The target is prefoldin subunit 1 from Brachionus.

Target sequence: MSTAVLHPNVDLELKKAFEDLQVKMLTNRNQMKVIGAQVDQLKRQIQHAKLTESELNQLEKSVPMYEGIGRMFVLSDKDKVMKNLDTKAKNYETKIQSLEKSKEYLEKSLKDSEQSLRELISVKQGKK

Starting nanobody, numbered sequentially along the chain: QVQLQESGGGLVQAGGSLRLSCAVSGSFFSLYGVDWYRQAPGKQRELVASLNFIGGAAYADSVKGRFTITRDNAKNTVYLQMNSLKPEDTAVYYCHADVFTGAPSLTLGDYWGQGTQVTVSS

Predicted starting complex, target first:
């Protein structure tokens, strides 16, 4: 917290408004950092799912298929795993889009808070 | 350890409304993203709505404008308000929580509730 920006003749209401805006701005910056880390983790999970999908496709091409008694587990399990990987990646993309939209809102809120602070300081100094 | 418990399912006529609740136990609720999924018989489980930790929401196209996801941090609860329900909304609805720690060596946690049945009659 800092009061060094304000002149000695600023009233208590201006000081409180300044401090409230500073707390809000710090909170917004911290939230944006957490969003960034969550987006990065989700992107890594998507990339991992895509690499796993690629490896499963490669394995199918190299594995001989046997018909007859009870050896069809591989194909059925692969189809289920592939569908689950695709669904997981799509859901993570949706979560990334929501987080990025929230980050844009926080950036705008920060800019609006900076402008409000500048106006508050200007009005108080100009109206004395 | 995160535990999720859904409630609020039931039978409703088409055009009606239901509100589902998901009570989330465990530490760090303020860091959870919470989602609603649904699964109709014979279909894959699909994402219906997602709510990130600061309140940003996303919706499947099939429910936009009809469903609203919200959270109450004081009660550690996430809600799904479902309006203008259609027979195709009939499904088991699941609450899901992601736990993000930010540590590079940890994976996202996948925590699911047991589900609640929603049935929409024509």
């Amino acid at each position: 917290m800092s009061t060094a920006v304000l002149h000695p003749n600023v009233d208590l209401e201006l000081k409180k408004a300044f401090e409230d805006l500073q707390v809000k701005m710090l909170t917004n910056r911290n939230q944006m950092k957490v969003i960034g880390a969550q987006v990065d983790q989700l992107k890594r999970q998507i990339q991992h799912a895509k690499l796993t999908e690629s490896e499963l496709n490669q394995l199918e091409k190299s594995v001989p298929m046997y018909e007859g008694i009870g050896r069809m587990f591989v194909l059925s399990d692969k189809d289920k795993v592939m569908k689950n990987l695709d669904t997981k990646a799509k859901n993570y993309e949706t979560k990334i889009q929501s987080l990025e939209k929230s980050k844009e809102y926080l950036e705008k809120s920060l800019k609006d808070s900076e402008q409000s602070l500048r106006e508050l300081i200007s009005v108080k100094q100009g109206k004395k | 350890q995160v535990q999720l418990q859904e409630s609020g399912g039931g039978l409703v006529q088409a055009g009606g409304s239901l509100r589902l609740s998901c009570a989330v136990s465990g530490s760090f609720f303020s860091l959870y993203g919470v989602d609603w999924y649904r699964q109709a018989p014979g279909k894959q489980r699909e994402l219906v709505a997602s709510l990130n930790f600061i309140g940003g929401a996303a919706y499947a196209d099939s429910v936009k404008g009809r469903f609203t996801i919200t959270r109450d941090n004081a009660k550690n609860t996430v809600y799904l308000q479902m309006n203008s329900l259609k027979p195709e909304d009939t499904a088991v609805y699941y609450c899901h929580a992601d736990v993000f720690t930010g540590a590079p060596s940890l994976t996202l946690g996948d925590y699911w509730g047991q589900g609640t049945q929603v049935t929409v009659s024509s």

All structures and binding effects here are inferred by computation, and none has been measured.

## Arginine at 35

Does D35R improve binding, or is it a liability? It's predicted to be a major liability. In the starting design, D35 in the binder's CDR1 forms a salt bridge with the target's K95. Arginine removes the negative partner and puts a positive charge near that lysine, which may be why the variant has no reliable binding position. The starting sequence remains the working design.

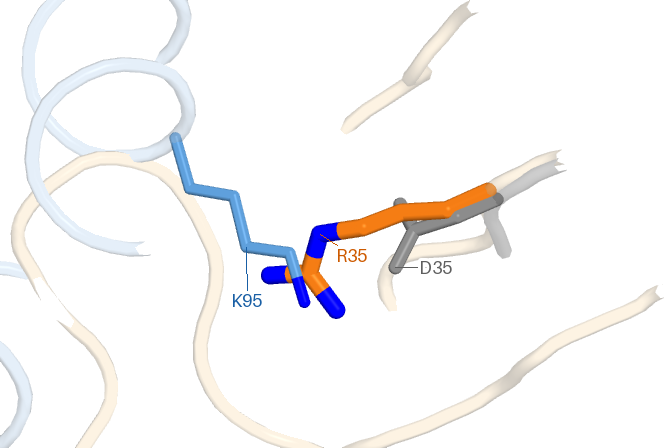
D35R overlaid on the earlier design's pose near K95, with the old side chain in gray, the new one in orange and target residues in blue. Only one of the repeated predictions is pictured each time, with dashes for its possible hydrogen bonds; some don't hold up in repeat predictions, and the text doesn't count them.

## Aspartate at 52

Does the N52D variant hold on to the target more tightly? Seemingly not; its predicted grip loosens sharply. N52, in CDR2, hydrogen bonds to the target's S98 and S102 and rests against L99. With aspartate, the binder can't be placed with any certainty. The two side chains have nearly the same shape, so the likely trouble is losing the amide's hydrogen bond donor and bringing a charge close to a leucine. N52 stays.

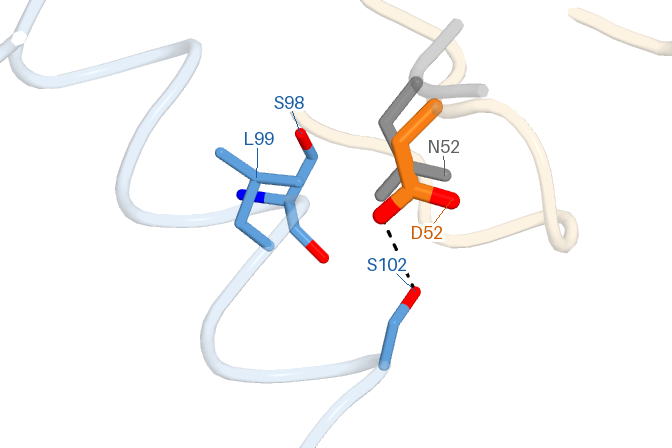
N52D beside the target's S98, L99 and S102.

## A pair in CDR2

Is N52D together with F53V favourable or unfavourable for binding? Strongly unfavourable, by prediction. The binder's F53 lies against the target's V34, I35 and Q38, a partly greasy patch that valine would cover less well. No dependable complex emerges, but N52D does that alone, so we can't tell what F53V adds. Both changes are dropped.

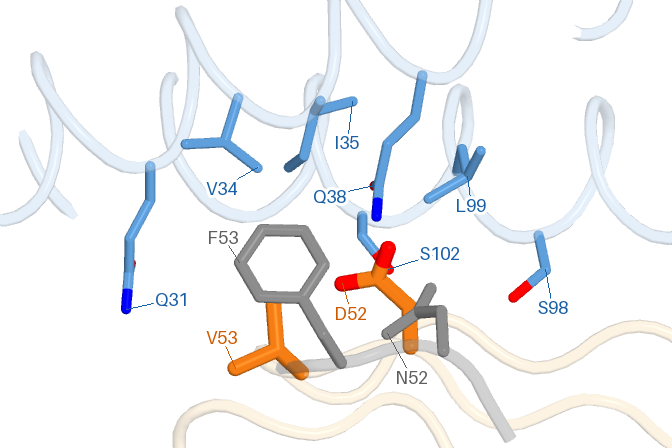
N52D and F53V with the target's Q31, V34, I35, Q38, S98, L99 and S102.

## Positions 54 and 108

Do I54R and L108I improve binding, or are they a liability? Together they're a serious predicted liability. I54 in CDR2 touches the target's Q31, S102 and L106, while L108 in CDR3 leans on the target's Q41. The variant has no clear docking position. Trading a hydrophobic side chain for a long, charged one is the more drastic change, though this pair can't settle the blame. The working design is unchanged.

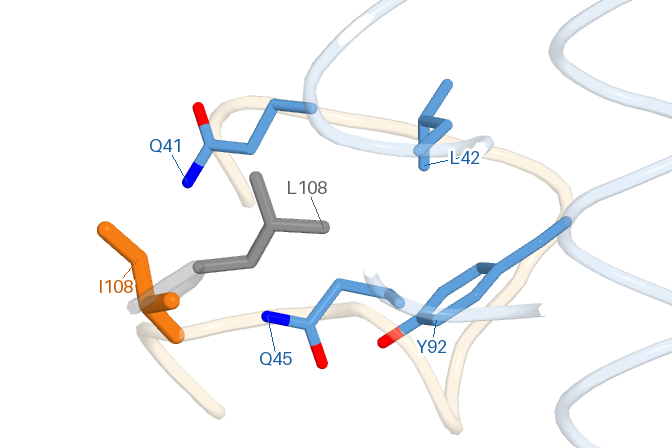
L108I overlaid on the earlier pose, near the target's Q41, L42, Q45 and Y92.

## Glutamate at 50

Does the S50E variant grip the target more tightly? Seemingly not; its modelled hold is far weaker. S50 in CDR2 only grazes the target's K95, so a glutamate might look like a chance for another salt bridge. Instead, the prediction settles on no trustworthy arrangement. The binder's D35 and D98 already pair with that lysine, and a third acid may crowd in too much negative charge. The serine stays.

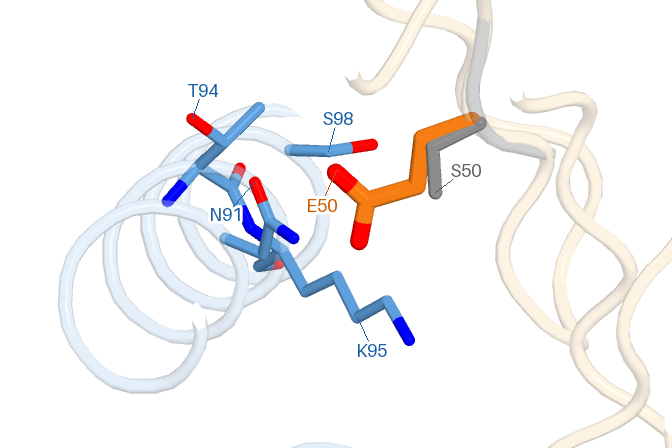
S50E overlaid on the earlier pose, with the target's N91, T94, K95 and S98.

## Glycine at 106

Is L106G favourable or unfavourable for binding? It's predicted to be favourable. The binder's L106, in CDR3, makes only glancing contact with the target's Q41, whereas G106 hydrogen bonds to Q41 through its backbone. Shedding a side chain that does little plausibly lets the loop bend closer to the helix. L106G joins the working design.

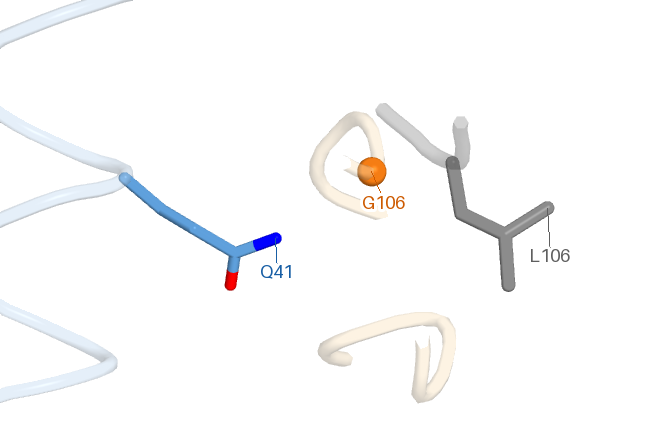
L106G next to the target's Q41.

## Positions 53 and 98

Do F53V and D98S improve binding, or are they a liability? They're a large liability in the prediction, and are discarded. In the working design, F53 spans the target's Q31, V34, I35, Q38 and L99, and D98 in CDR3 forms a salt bridge with the target's K95. The variant shrinks the first side chain and neutralises the second, leaving no convincing bound arrangement. Either loss could be responsible.

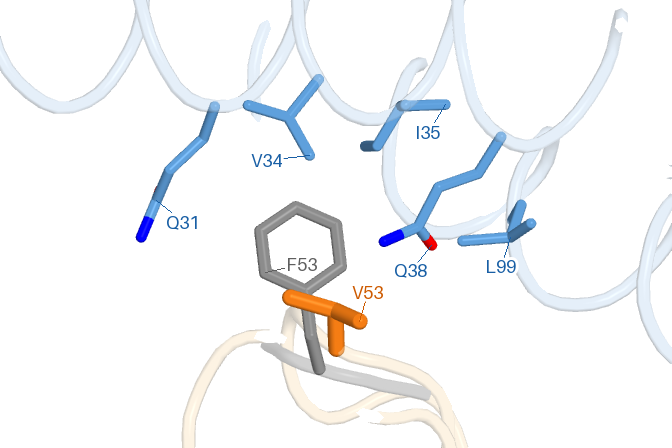
F53V overlaid on the earlier pose, facing the target's Q31, V34, I35, Q38 and L99.

## Tyrosine at 35

Does the D35Y variant hold on more tightly? Seemingly not; its predicted grip is much looser. Tyrosine can't replace the binder's salt bridge to the target's K95, and the binding position again becomes uncertain. A neutral replacement fares badly just as a positive one does, suggesting that the small acid itself matters, though both replacements are also bulkier. D35 stays.

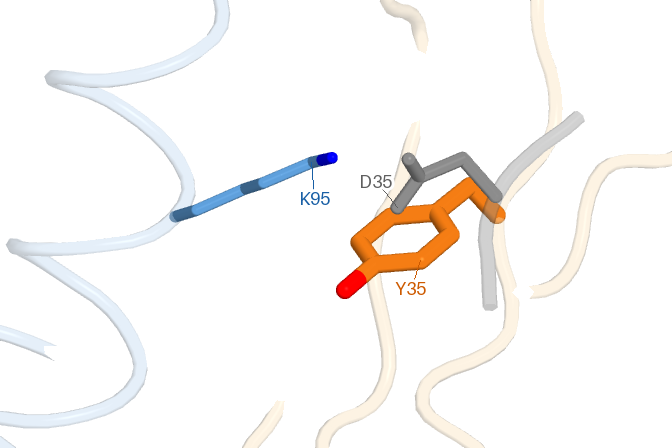
D35Y near the target's K95.

## Arginine at 100

Is F100R favourable or unfavourable for binding? Unfavourable, as modelled. F100 in CDR3 lies against the target's Q38 and Q41, whereas arginine finds no lasting contact. Glutamines are polar, but their flat amides and short carbon chains can support an aromatic ring.

The effects spread. The binder loses hydrogen bonds from its L31 backbone to the target's Q38 and from its Y37 to the target's N91, along with F53's contact with L99. A new contact between the binder's Q44 and the target's N84 doesn't appear to compensate, so F100 stays.

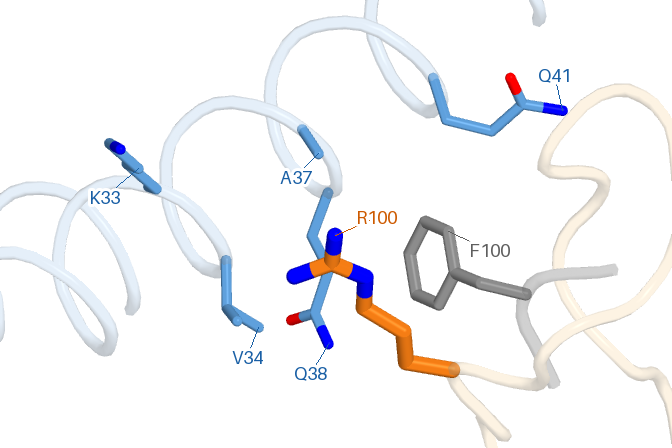
F100R with the target's K33, V34, A37, Q38 and Q41.

## Positions 56 and 106

Do G56D and G106T improve binding, or are they a liability? They're predicted to be a severe liability. Both binder glycines make backbone hydrogen bonds, G56 in CDR2 to the target's S98 and G106 to its Q41. With both replaced, no credible complex is found. Side chains could obstruct these close approaches or restrict the loops, though we can't say at which position. Both glycines are kept.

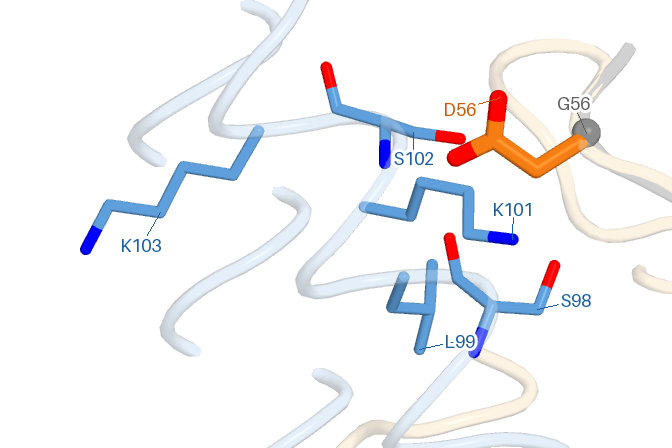
G56D overlaid on the earlier pose, beside the target's S98, L99, K101, S102 and K103.

## Tyrosine at 100

Does the F100Y variant hold on to the target more tightly? Seemingly not; its computed grip loosens. Tyrosine keeps phenylalanine's contacts with the target's Q38 and Q41 and adds V34 and A37. Yet the binder's L31 and Y37 lose their hydrogen bonds, and its L108 leaves the target's Q45. Accommodating the hydroxyl may shift the binder, so one residue touches more while the whole interface suffers. The change is dropped.

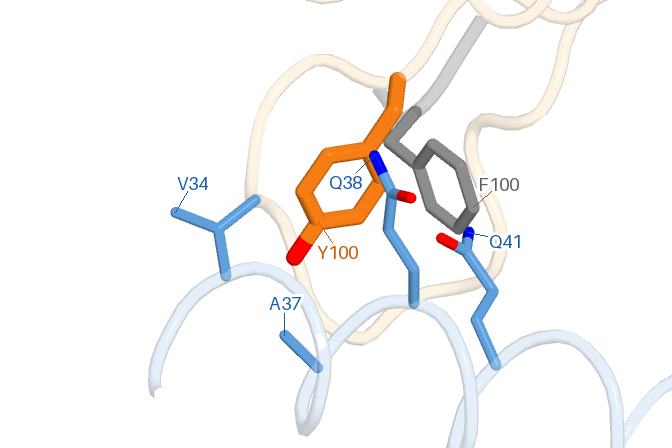
F100Y with the target's V34, A37, Q38 and Q41.

## Valine at 100

Is F100V favourable or unfavourable for binding? The prediction is unfavourable. Valine still reaches the target's Q38 and Q41, but the binder's L31 and Y37 hydrogen bonds disappear, as does F53's contact with the target's L99. All three replacements at 100 cost those same hydrogen bonds, which suggests that phenylalanine's particular shape helps seat the rest of the binder. It stays.

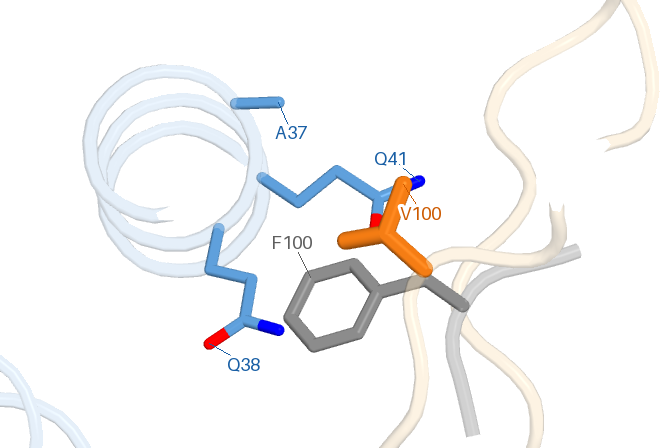
F100V beside the target's A37, Q38 and Q41.

## Isoleucine at 108

Does L108I alone improve binding, or is it a liability? It improves predicted binding and enters the working design. The binder's L108 touches the target's Q41, Q45 and Y92; isoleucine keeps both glutamines and trades Y92 for L42. Branching nearer the backbone may give a snugger hydrophobic fit against that leucine. This points to I54R as the problem in the earlier pair, although that variant also lacked L106G.

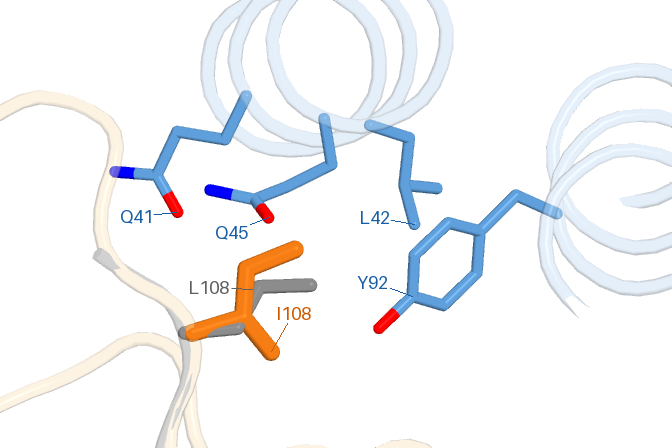
L108I among the target's Q41, L42, Q45 and Y92.

## A pair in CDR3

Does the variant with G106Q and I108H hold on more tightly? Seemingly not; its predicted grip weakens greatly. G106 by now only brushes the target's Q41, R44 and Q45, and glutamine makes no consistent contact in its place. H108 hydrogen bonds to Q45 but gives up isoleucine's packing against Q41, L42 and Q45, and the binder's F53 loses the target's L99. The new bond seems poor compensation, though the two changes can't be separated. Neither is kept.

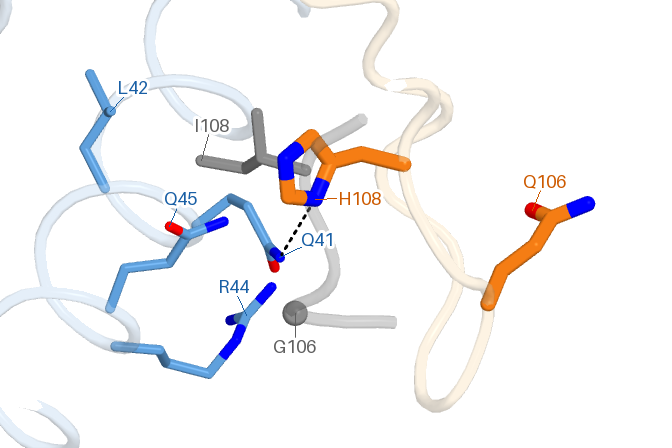
G106Q and I108H with the target's Q41, L42, R44 and Q45.

## Glycine at 98

Is D98G favourable or unfavourable for binding? Highly unfavourable, according to the prediction. Glycine removes the binder's CDR3 salt bridge to the target's K95, and no well-defined complex remains, even with D35 still present. The lysine appears to need both aspartates, although glycine could also make the loop floppier. D98 stays.

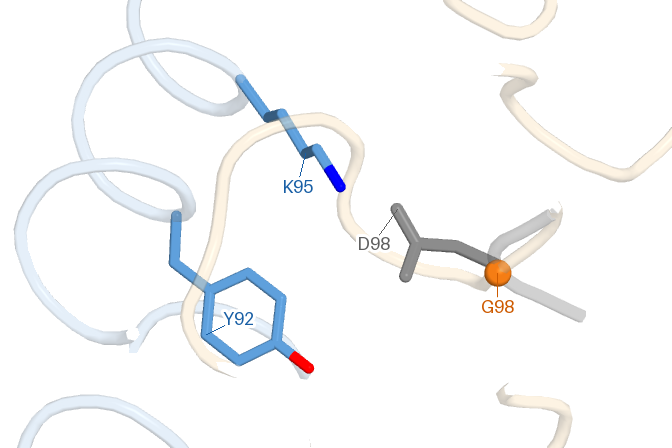
D98G overlaid on the earlier pose, near the target's Y92 and K95.

## Positions 50 and 54

Do S50H and I54V improve binding, or are they a liability? They improve it, as modelled, and both join the working design. Where the binder's S50 only skims the target's K95, histidine lies against it and hydrogen bonds to S98. The smaller V54 keeps the target's Q31 but lets go of S102 and L106. Elsewhere, the binder's D98 nestles against K95, while G56 loses its backbone bond to S98.

Histidine may help fill the space around the lysine without glutamate's negative charge, but neither change is tested alone, so the credit belongs to the pair.

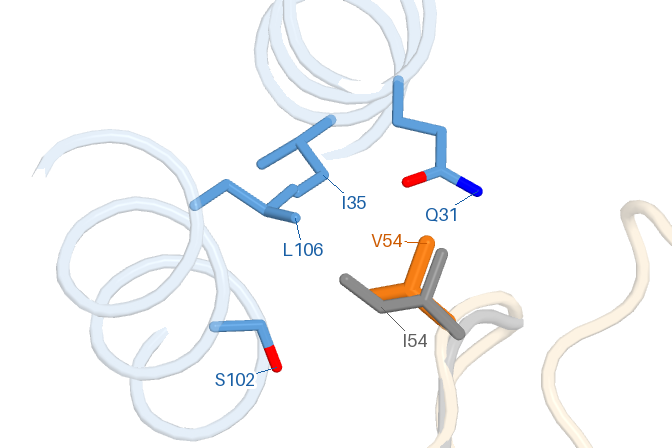
I54V with the target's Q31, I35, S102 and L106.

## Tryptophan at 53

Does the F53W variant hold on to the target more tightly? Seemingly not; its predicted grip loosens a great deal. Tryptophan retains the target's Q31, V34, I35 and Q38 and adds a hydrogen bond to Q38, but loses L99. The binder's V54 picks up the target's I35, while its Q44 stops resting against K83. The larger ring may sit less well between the helices, though these modest shifts don't fully explain so large a drop. F53 stays.

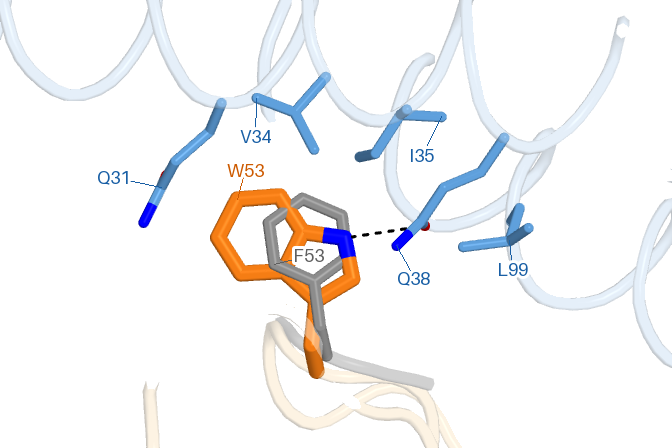
F53W with the target's Q31, V34, I35, Q38 and L99.

## What this target wants

The best design overall carries S50H, I54V, L106G and L108I. It is predicted to bind far better than the starting nanobody, with a confidently modelled interface.

Final sequence: QVQLQESGGGLVQAGGSLRLSCAVSGSFFSLYGVDWYRQAPGKQRELVAHLNFVGGAAYADSVKGRFTITRDNAKNTVYLQMNSLKPEDTAVYYCHADVFTGAPSGTIGDYWGQGTQVTVSS

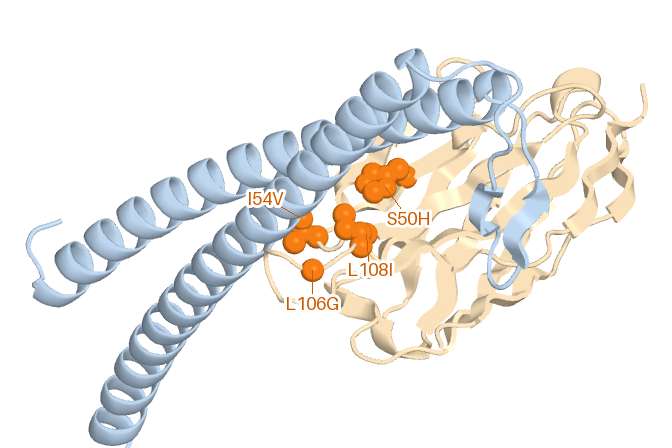
The final complex, with the target in pale blue, the binder in pale orange and side chains that differ from the start as orange spheres.

The predictions favour a binder that flanks the target's K95 with aspartates at 35 and 98, and offers a neutral amide, N52, to the target's S98 and S102. Alongside these, they favour histidine at 50 paired with valine at 54.

For packing, they favour phenylalanine at binder position 53, reaching from the target's V34 and I35 across to L99, and another at 100, against Q38, Q41 and L42. Isoleucine suits 108, beside L42, and glycine suits 106, probably by letting CDR3 draw close. In the final model, the backbones of the binder's L31, A103 and P104 bond to the target's Q38, Q41 and R44 respectively, while framework residues Q44 and L47 meet the target's K83, N84 and N91.

The predictions argue against removing either aspartate, adding an acid at 50 or 52, or replacing either phenylalanine, even with another aromatic. An extra local contact is a poor guide when it comes at the cost of contacts elsewhere.